Client: My target is a single-stranded DNA-binding protein from Pseudonocardiaceae.

Its sequence is: MAIGETTVTVVGNISSEVFMKDTHSGSVAGFWLRSNERRYDKESGEWCNGRSLAVRVSCWRRLAENVRDSLSKGDPVVVSGRLYTTEFVTDGQSRTVTELEAQAVGPNLSWCTSGVQRNPRGRNRPDPGHGVGETAEPAMATASAA

My starting minibinder, of 82 residues, is: GPEEEALRGLAFFILFTSPLSAEELLALKDDEFAALAGQFKRRVESYSPEKQQALKDAGRDFEPKVMDALAEKIRRVLEAQQ

Co-folded model of the target and the binder:
């Protein structure tokens, strides 16, 4: 039976230590993510618990490294990625494992502040036409092509 | 060899993603563990070679006794399926 991919966004908190393994072939990191719905109960006039979700998140390569360097247990996060469910049986009882292969992870700025350190974007980001005002100009460098 | 490296990488992946502890995984009945291992094996095989190698590397160094035990159980139960 074929199983299709489902892309989701989960808002919640990191609920475990962030595990990471650095390898020659790239990094992998993992953590539990918990999302707890809050609902307004008109009868009581108060917020109460609603539905909840717990998933195992996996991260690869540079995302894994950046998660390790940036986030910790308890942190409020937004995770976007591909969701998988595996069913298996233990002691004759059916169980489900839900995992989320992350494509993006970030702090949820509704509940925190965060600084940003950008990854290098690659080499040679040319600035055609408008460099510095005083040089013979990058546009002029183009015109002085030789 | 390459087969043993793949088994250890799969063992790492199962432990890494599973809500079960290593002790609980090793205690599963063989048919239950085989079904779990088969599902995860198919997923690992769908990954890029780079991801597969990262799992093999992680399994090489992570808790060697645990990885040895899980890899041996994987070998035994999947071979019994054939």
């Amino acid at each position: 039976m074929a199983i299709g991919e489902t892309t989701v966004t989960v808002v919640g908190n990191i609920s475990s230590e962030v595990f990471m393994k650095d390898t020659h072939s790239g990094s992998v990191a993992g953590f539990w993510l918990r999302s707890n719905e809050r609902r307004y109960d008109k009868e009581s006039g108060e917020w109460c618990n609603g539905r909840s979700l717990a998933v195992r998140v996996s991260c690869w390569r540079r995302l894994a490294e950046n998660v390790r360097d940036s986030l910790s247990k308890g942190d409020p996060v937004v995770v976007s990625g591909r969701l998988y469910t595996t069913e298996f049986v233990t002691d004759g009882q059916s169980r489900t494992v839900t995992e989320l292969e992350a494509q993006a992870v970030g702090p949820n700025l509704s509940w925190c502040t965060s600084g940003v350190q950008r990854n290098p974007r690659g080499r040679n980001r040319p600035d055609p036409g408008h460099g510095v005002g005083e040089t013979a100009e990058p546009a002029m460098a183009t015109a002085s092509a030789a | 060899g390459p087969e043993e490296e793949a088994l250890r990488g799969l063992a790492f992946f199962i432990l890494f993603t599973s809500p079960l502890s290593a002790e609980e995984l090793l205690a599963l009945k063989d048919d239950e563990f085989a079904a779990l291992a088969g599902q995860f094996k198919r997923r690992v095989e769908s990954y890029s070679p780079e991801k597969q190698q990262a799992l093999k590397d992680a399994g090489r160094d992570f808790e060697p006794k645990v990885m040895d035990a899980l890899a041996e159980k994987i070998r035994r139960v999947l071979e019994a399926q054939q």

Where does it sit?

Consultant: Its helices lie against the target's beta strands and adjoining loops. All structures and outcomes here are computed rather than measured.

Client: Explain what the replacement Glu50→Asp does to binding.

Consultant: It leaves predicted binding about unchanged. In the binder's fourth helix, Glu50 rests against target Arg61 and forms a salt bridge with it. The shorter aspartate gives up the packing but keeps the bridge, so the extra reach seems unimportant. The starting design remains the baseline for comparison.

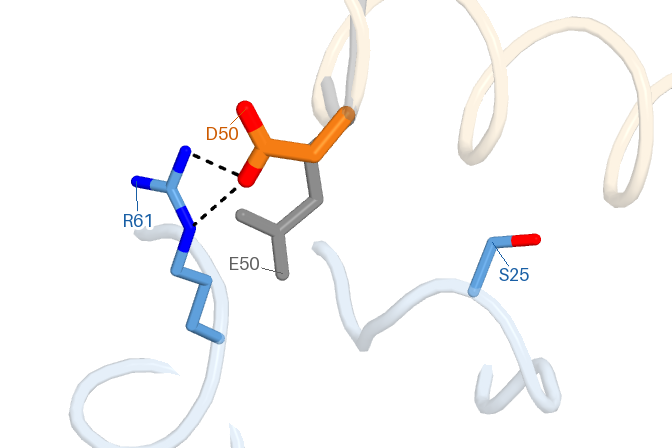
Glu50→Asp near target Ser25 and Arg61, with the old side chain gray, the new one orange and target residues blue. Dashes in these pictures mark polar contacts in a single prediction; the text goes by what most predictions agree on, which may be fewer bonds.

Client: Does Phe16→Trp reduce binding to the target?

Consultant: Yes, it is predicted to reduce it. Phe16, in the binder's first helix, nestles against target Phe19, Val28, Ala29, Gly30 and Ser58, while its backbone hydrogen-bonds to target Arg56. The tryptophan design cannot be placed reliably, so its contacts are unknown, but the double ring may be too large here. The baseline stays.

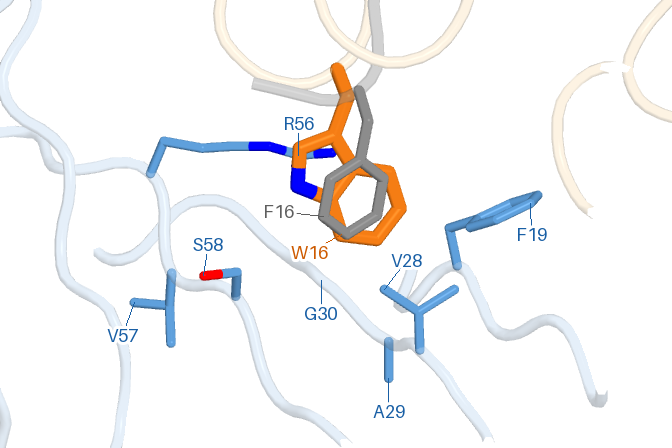
Phe16→Trp among target Phe19, Val28, Arg56 and Ser58.

Client: Classify the effect of Gln39→Phe with Asp61→Gln on binding: increased, decreased or unchanged.

Consultant: Decreased, by prediction. The binder's Gln39, in the third helix, hydrogen-bonds to the backbone of target Glu87, and its Asp61, in the fourth, grazes target Lys21. No dependable structure emerges for this design. A phenylalanine side chain cannot make that hydrogen bond, a plausible cost, though either replacement could be responsible. Neither is kept.

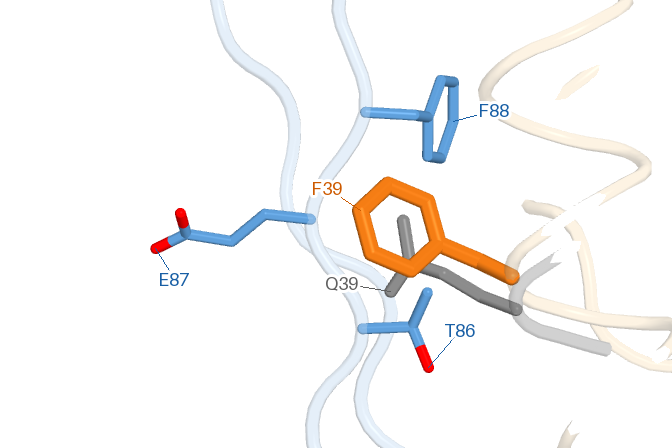
Gln39→Phe beside target Thr86, Glu87 and Phe88.

Client: Categorise Tyr47→Met with Phe62→Ser: affinity-enhancing, affinity-reducing or affinity-neutral.

Consultant: Affinity-enhancing, as modelled. Both are binder loop positions. Methionine lies against target Trp60, as tyrosine does, and its flexible chain may suit that ring better. Serine gives up the phenylalanine's contact with target Phe19 and only brushes target Lys21. These contacts do not readily explain the gain, and neither replacement can take sole credit. Both enter the baseline.

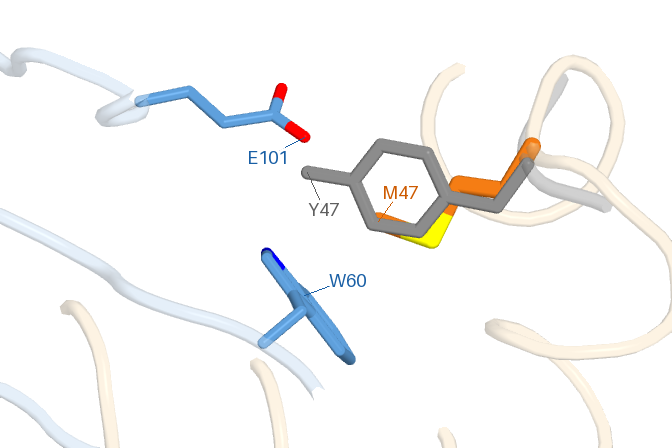
Tyr47→Met beside target Trp60 and Glu101.

Client: Is this binder improved by Asp57→Tyr?

Consultant: It appears not; predicted binding worsens sharply. From the fourth helix, binder Asp57 touches target Thr23 and hydrogen-bonds to both the backbone and side chain of target Ser25. The tyrosine design has no trustworthy placement. A compact carboxylate probably fits this loop in a way a bulky phenol cannot. Asp57 stays.

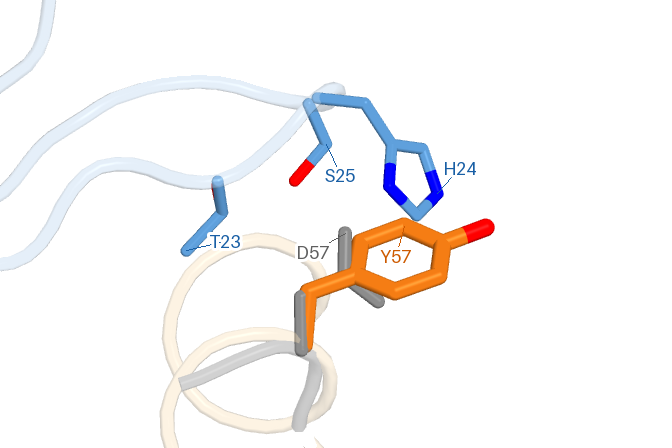
Asp57→Tyr next to target Thr23, His24 and Ser25.

Client: Tighter or looser binding after Phe12→Met?

Consultant: Looser, in the prediction. Phe12, in the binder's first helix, spans target Phe19, Lys21 and Val28, whereas methionine reaches only Phe19. Other contacts come and go: binder Phe13 gains packing with target Glu99, for instance, while binder Glu32 loses its hold on target Val89 and Gly92. A broad ring seems to cover this patch better than a slim chain, and the baseline keeps it.

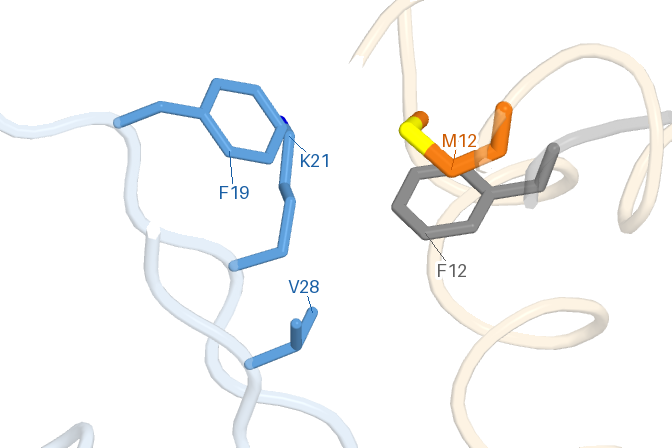
Phe12→Met with target Phe19, Lys21 and Val28.

Client: Explain what Ala54→Ile does to binding.

Consultant: It greatly enhances predicted binding. Ala54, in the binder's fourth helix, scarcely reaches the target. Isoleucine settles against target Ser25, Gly26, Val28 and Trp60, and elsewhere binder Phe40 picks up target Phe88. The branched hydrophobic side chain probably fills space that alanine leaves empty. This design becomes the baseline.

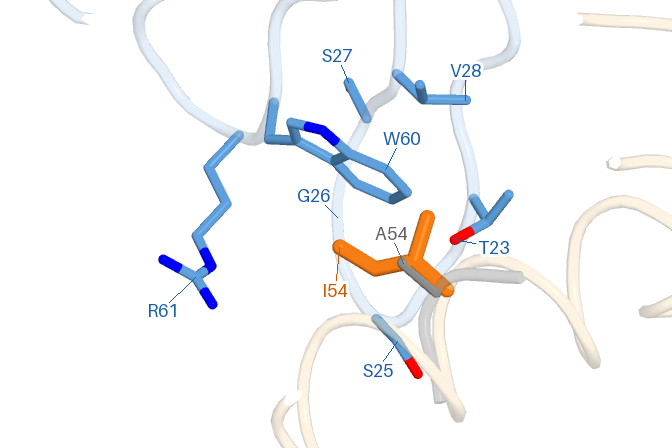
Ala54→Ile among target Ser25, Gly26, Val28 and Trp60.

Client: Does Lys51→Tyr with Ile54→Tyr reduce binding?

Consultant: Yes, computed binding falls steeply. In the fourth helix, binder Lys51 lies along target Trp60 and forms a salt bridge with target Glu101, close to the niche that binder Ile54 occupies. The new design's arrangement is uncertain. Tyrosine removes the charge at 51 and may overfill the space at 54, but the effects cannot be separated. Both are dropped.

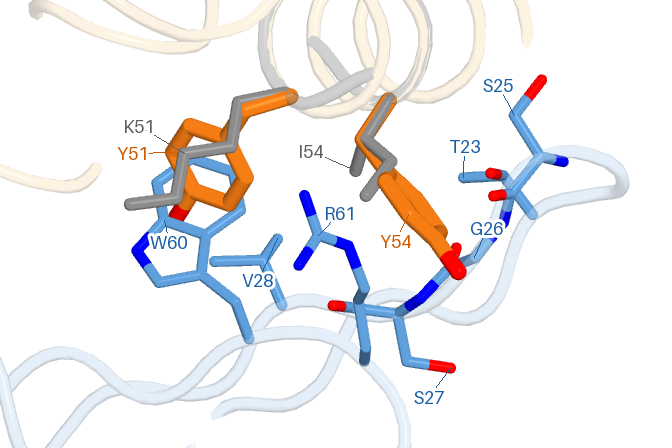
Ile54→Tyr and Lys51→Tyr, laid onto the earlier design's pose, near target Ser25, Val28, Trp60 and Arg61.

Client: Is binding increased, decreased or unchanged by Glu50→Gln?

Consultant: Essentially unchanged, as computed. Glutamine keeps this fourth-helix position against target Arg61 but loses the salt bridge. Aspartate makes the opposite trade with the same result, which suggests that neither interaction is individually essential. The baseline retains Glu50.

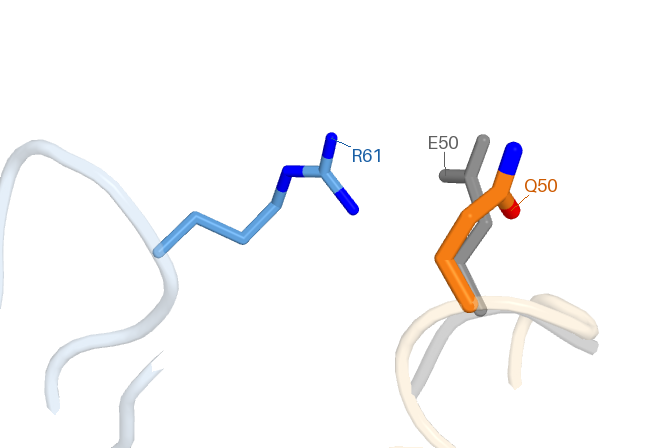
Glu50→Gln beside target Arg61.

Client: Which category fits Phe16→Gln with Leu28→Met: affinity-enhancing, affinity-reducing or affinity-neutral?

Consultant: Affinity-enhancing, by prediction. Binder Gln16 keeps the contact with target Phe19 and the backbone hydrogen bond to target Arg56, but sheds the ring's other packing. In a binder loop, Leu28 rests on target Thr90, while methionine only skims it and neighbouring Val89. Among other shifts, binder Arg43 trades a hydrogen bond to target Thr86 for a salt bridge with target Glu101. That may help, but the thinner local contacts do not explain the gain, and neither replacement is seen alone. Both join the baseline.

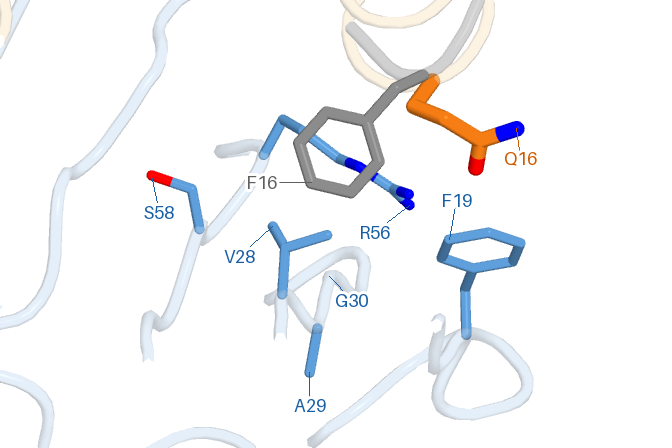
Phe16→Gln among target Phe19, Val28, Arg56 and Ser58.

Client: Is the binder improved by Phe12→Trp with Glu32→Ile?

Consultant: It appears not; modelled binding is far weaker. Tryptophan keeps target Phe19 and Val28 but loses Lys21. Glu32, in the binder's third helix, lies against target Val89 and Thr90 and hydrogen-bonds to the backbone of target Asp91 and Gly92. Isoleucine retains only Val89. Losing those bonds probably hurts, though tryptophan may share the blame. The baseline stands.

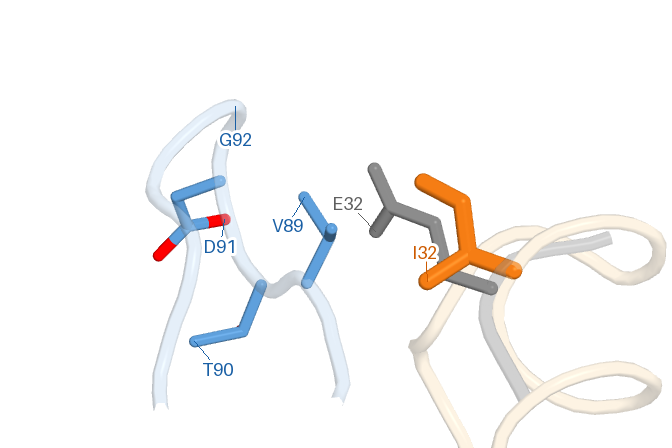
Glu32→Ile beside target Val89, Thr90, Asp91 and Gly92.

Client: Tighter or looser after Phe12→Tyr with Glu32→Leu?

Consultant: Much looser, as predicted. Tyrosine loses target Phe19 and makes only glancing contact with target Lys21 and Val28. Leucine, like isoleucine, touches only target Val89 and has no side-chain acceptor for the loop's backbone. Binder Gln16 also leaves target Phe19, and binder Asp57 loses its bond to the backbone of target Ser25. Both replacements plausibly contribute, and neither is carried forward.

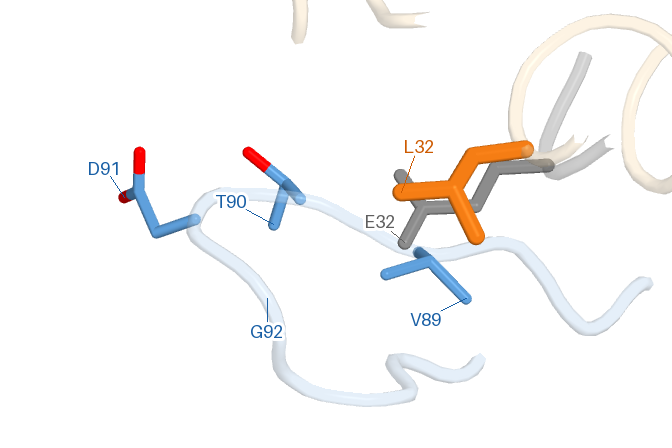
Glu32→Leu beside target Val89, Thr90, Asp91 and Gly92.

Client: What does Phe13→Tyr do to binding?

Consultant: It impairs predicted binding. Phe13, in the binder's first helix, leans on target Glu99, and tyrosine hydrogen-bonds to it instead. Meanwhile binder Arg43 regains its bond to target Thr86 but loses its salt bridge with target Glu101. The new hydrogen bonds may not repay the lost packing and charge pairing. Phe13 stays.

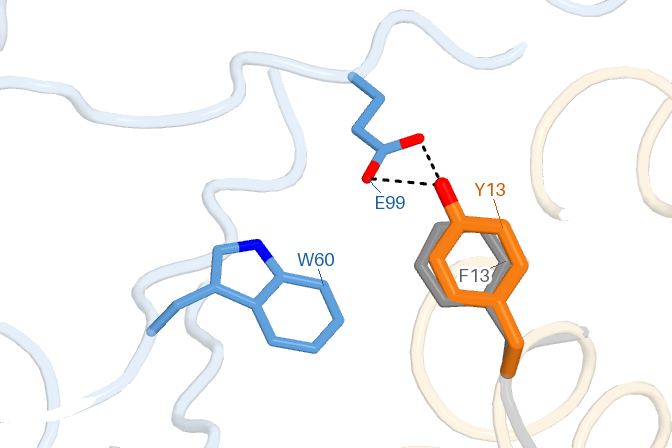
Phe13→Tyr near target Trp60 and Glu99.

Client: Does Thr17→Lys with Ile54→Tyr reduce binding?

Consultant: Yes, a large reduction is predicted. Thr17, in the binder's first helix, touches target Glu99, while binder Ile54 sits between the target's Ser25 loop and Trp60. Lysine might seem a natural partner for glutamate, but there is no reliable structure to show a pairing. Both designs containing Tyr54 fare very badly, which suggests crowding there without isolating it. The baseline is unchanged.

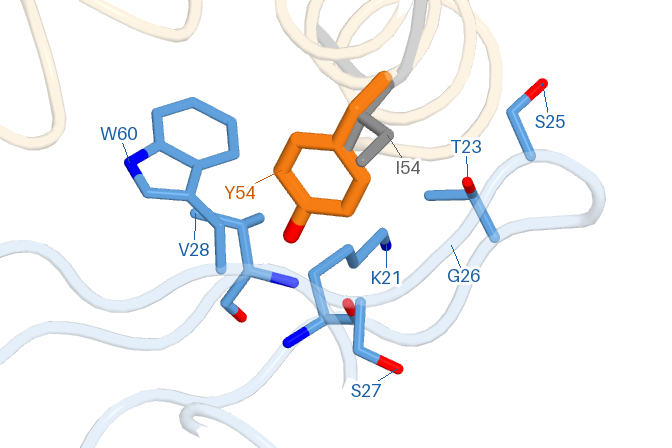
Ile54→Tyr, laid onto the earlier design's pose, near target Ser25, Gly26, Val28 and Trp60.

Client: Classify binding after Phe40→Gln with Lys51→Ile: increased, decreased or unchanged.

Consultant: Greatly decreased, in the model. Phe40, in the binder's third helix, presses on target Thr86, which glutamine hardly reaches. Isoleucine at 51 preserves the contact with target Trp60 but cannot pair with target Glu101, and binder Arg43 loses its bridge to that residue too. Leaving this acid without either partner may be costly, as may the lost packing. Neither replacement is kept.

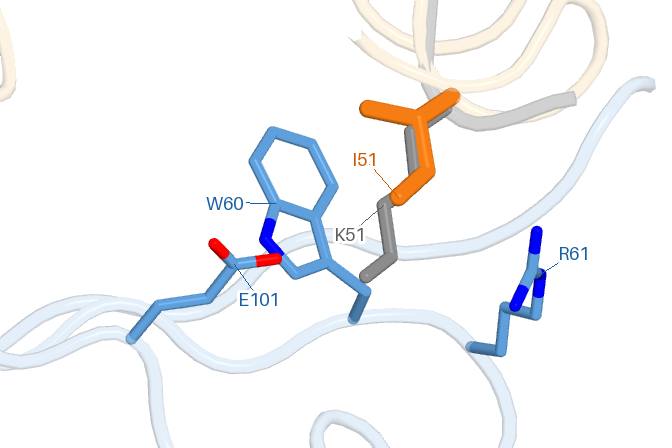
Lys51→Ile near target Trp60, Arg61 and Glu101.

Client: Categorise Arg43→Lys: affinity-enhancing, affinity-reducing or affinity-neutral.

Consultant: Strongly affinity-reducing, as computed. From the third helix, binder Arg43 lies against target Tyr84 and bridges target Glu99 and Glu101. Lysine keeps only the Glu99 bridge. The charge is the same, so arginine's reach and broad guanidinium group are probably what count. Arg43 stays.

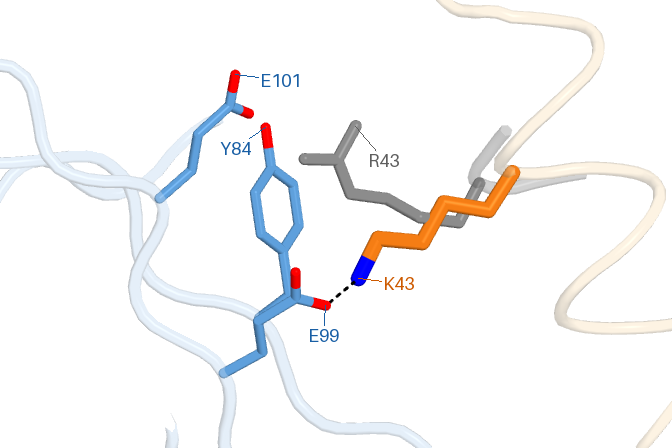
Arg43→Lys with target Tyr84, Glu99 and Glu101.

Client: Which design comes out best overall?

Consultant: The one carrying Tyr47→Met, Phe62→Ser, Ala54→Ile, Phe16→Gln and Leu28→Met. It is predicted to bind far better than the start, with a confidently modelled interface.

Its sequence is: GPEEEALRGLAFFILQTSPLSAEELLAMKDDEFAALAGQFKRRVESMSPEKQQILKDAGRDSEPKVMDALAEKIRRVLEAQQ

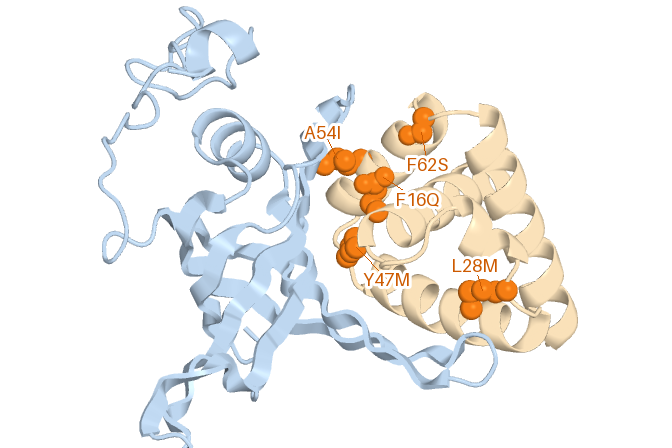
The whole final complex, with the target pale blue, the binder pale orange and side chains that differ from the start as orange spheres.

Client: What does this target want from a binder?

Consultant: The clearest predictions, from single replacements, favor a branched hydrophobic isoleucine at binder position 54 against target Val28 and Trp60, arginine at 43 spanning target Glu99 and Glu101, and aspartate at 57 bonding to target Ser25. They also favor phenylalanine at binder positions 12 and 13.

Paired replacements give less certain support for the binder's Glu32 and Gln39 as hydrogen-bond partners for the target backbone, its Phe40 for packing, and its Lys51 opposite target Glu101. Binder Met47 with Ser62, and Gln16 with Met28, are supported only as pairs. Position 50 accepts glutamate, aspartate or glutamine.

On the binder, the predictions argue against tryptophan at 16, tyrosine at 57 and probably at 54, and lysine as a stand-in for Arg43. They also suggest avoiding hydrophobic side chains where polar ones bond to the target's backbone.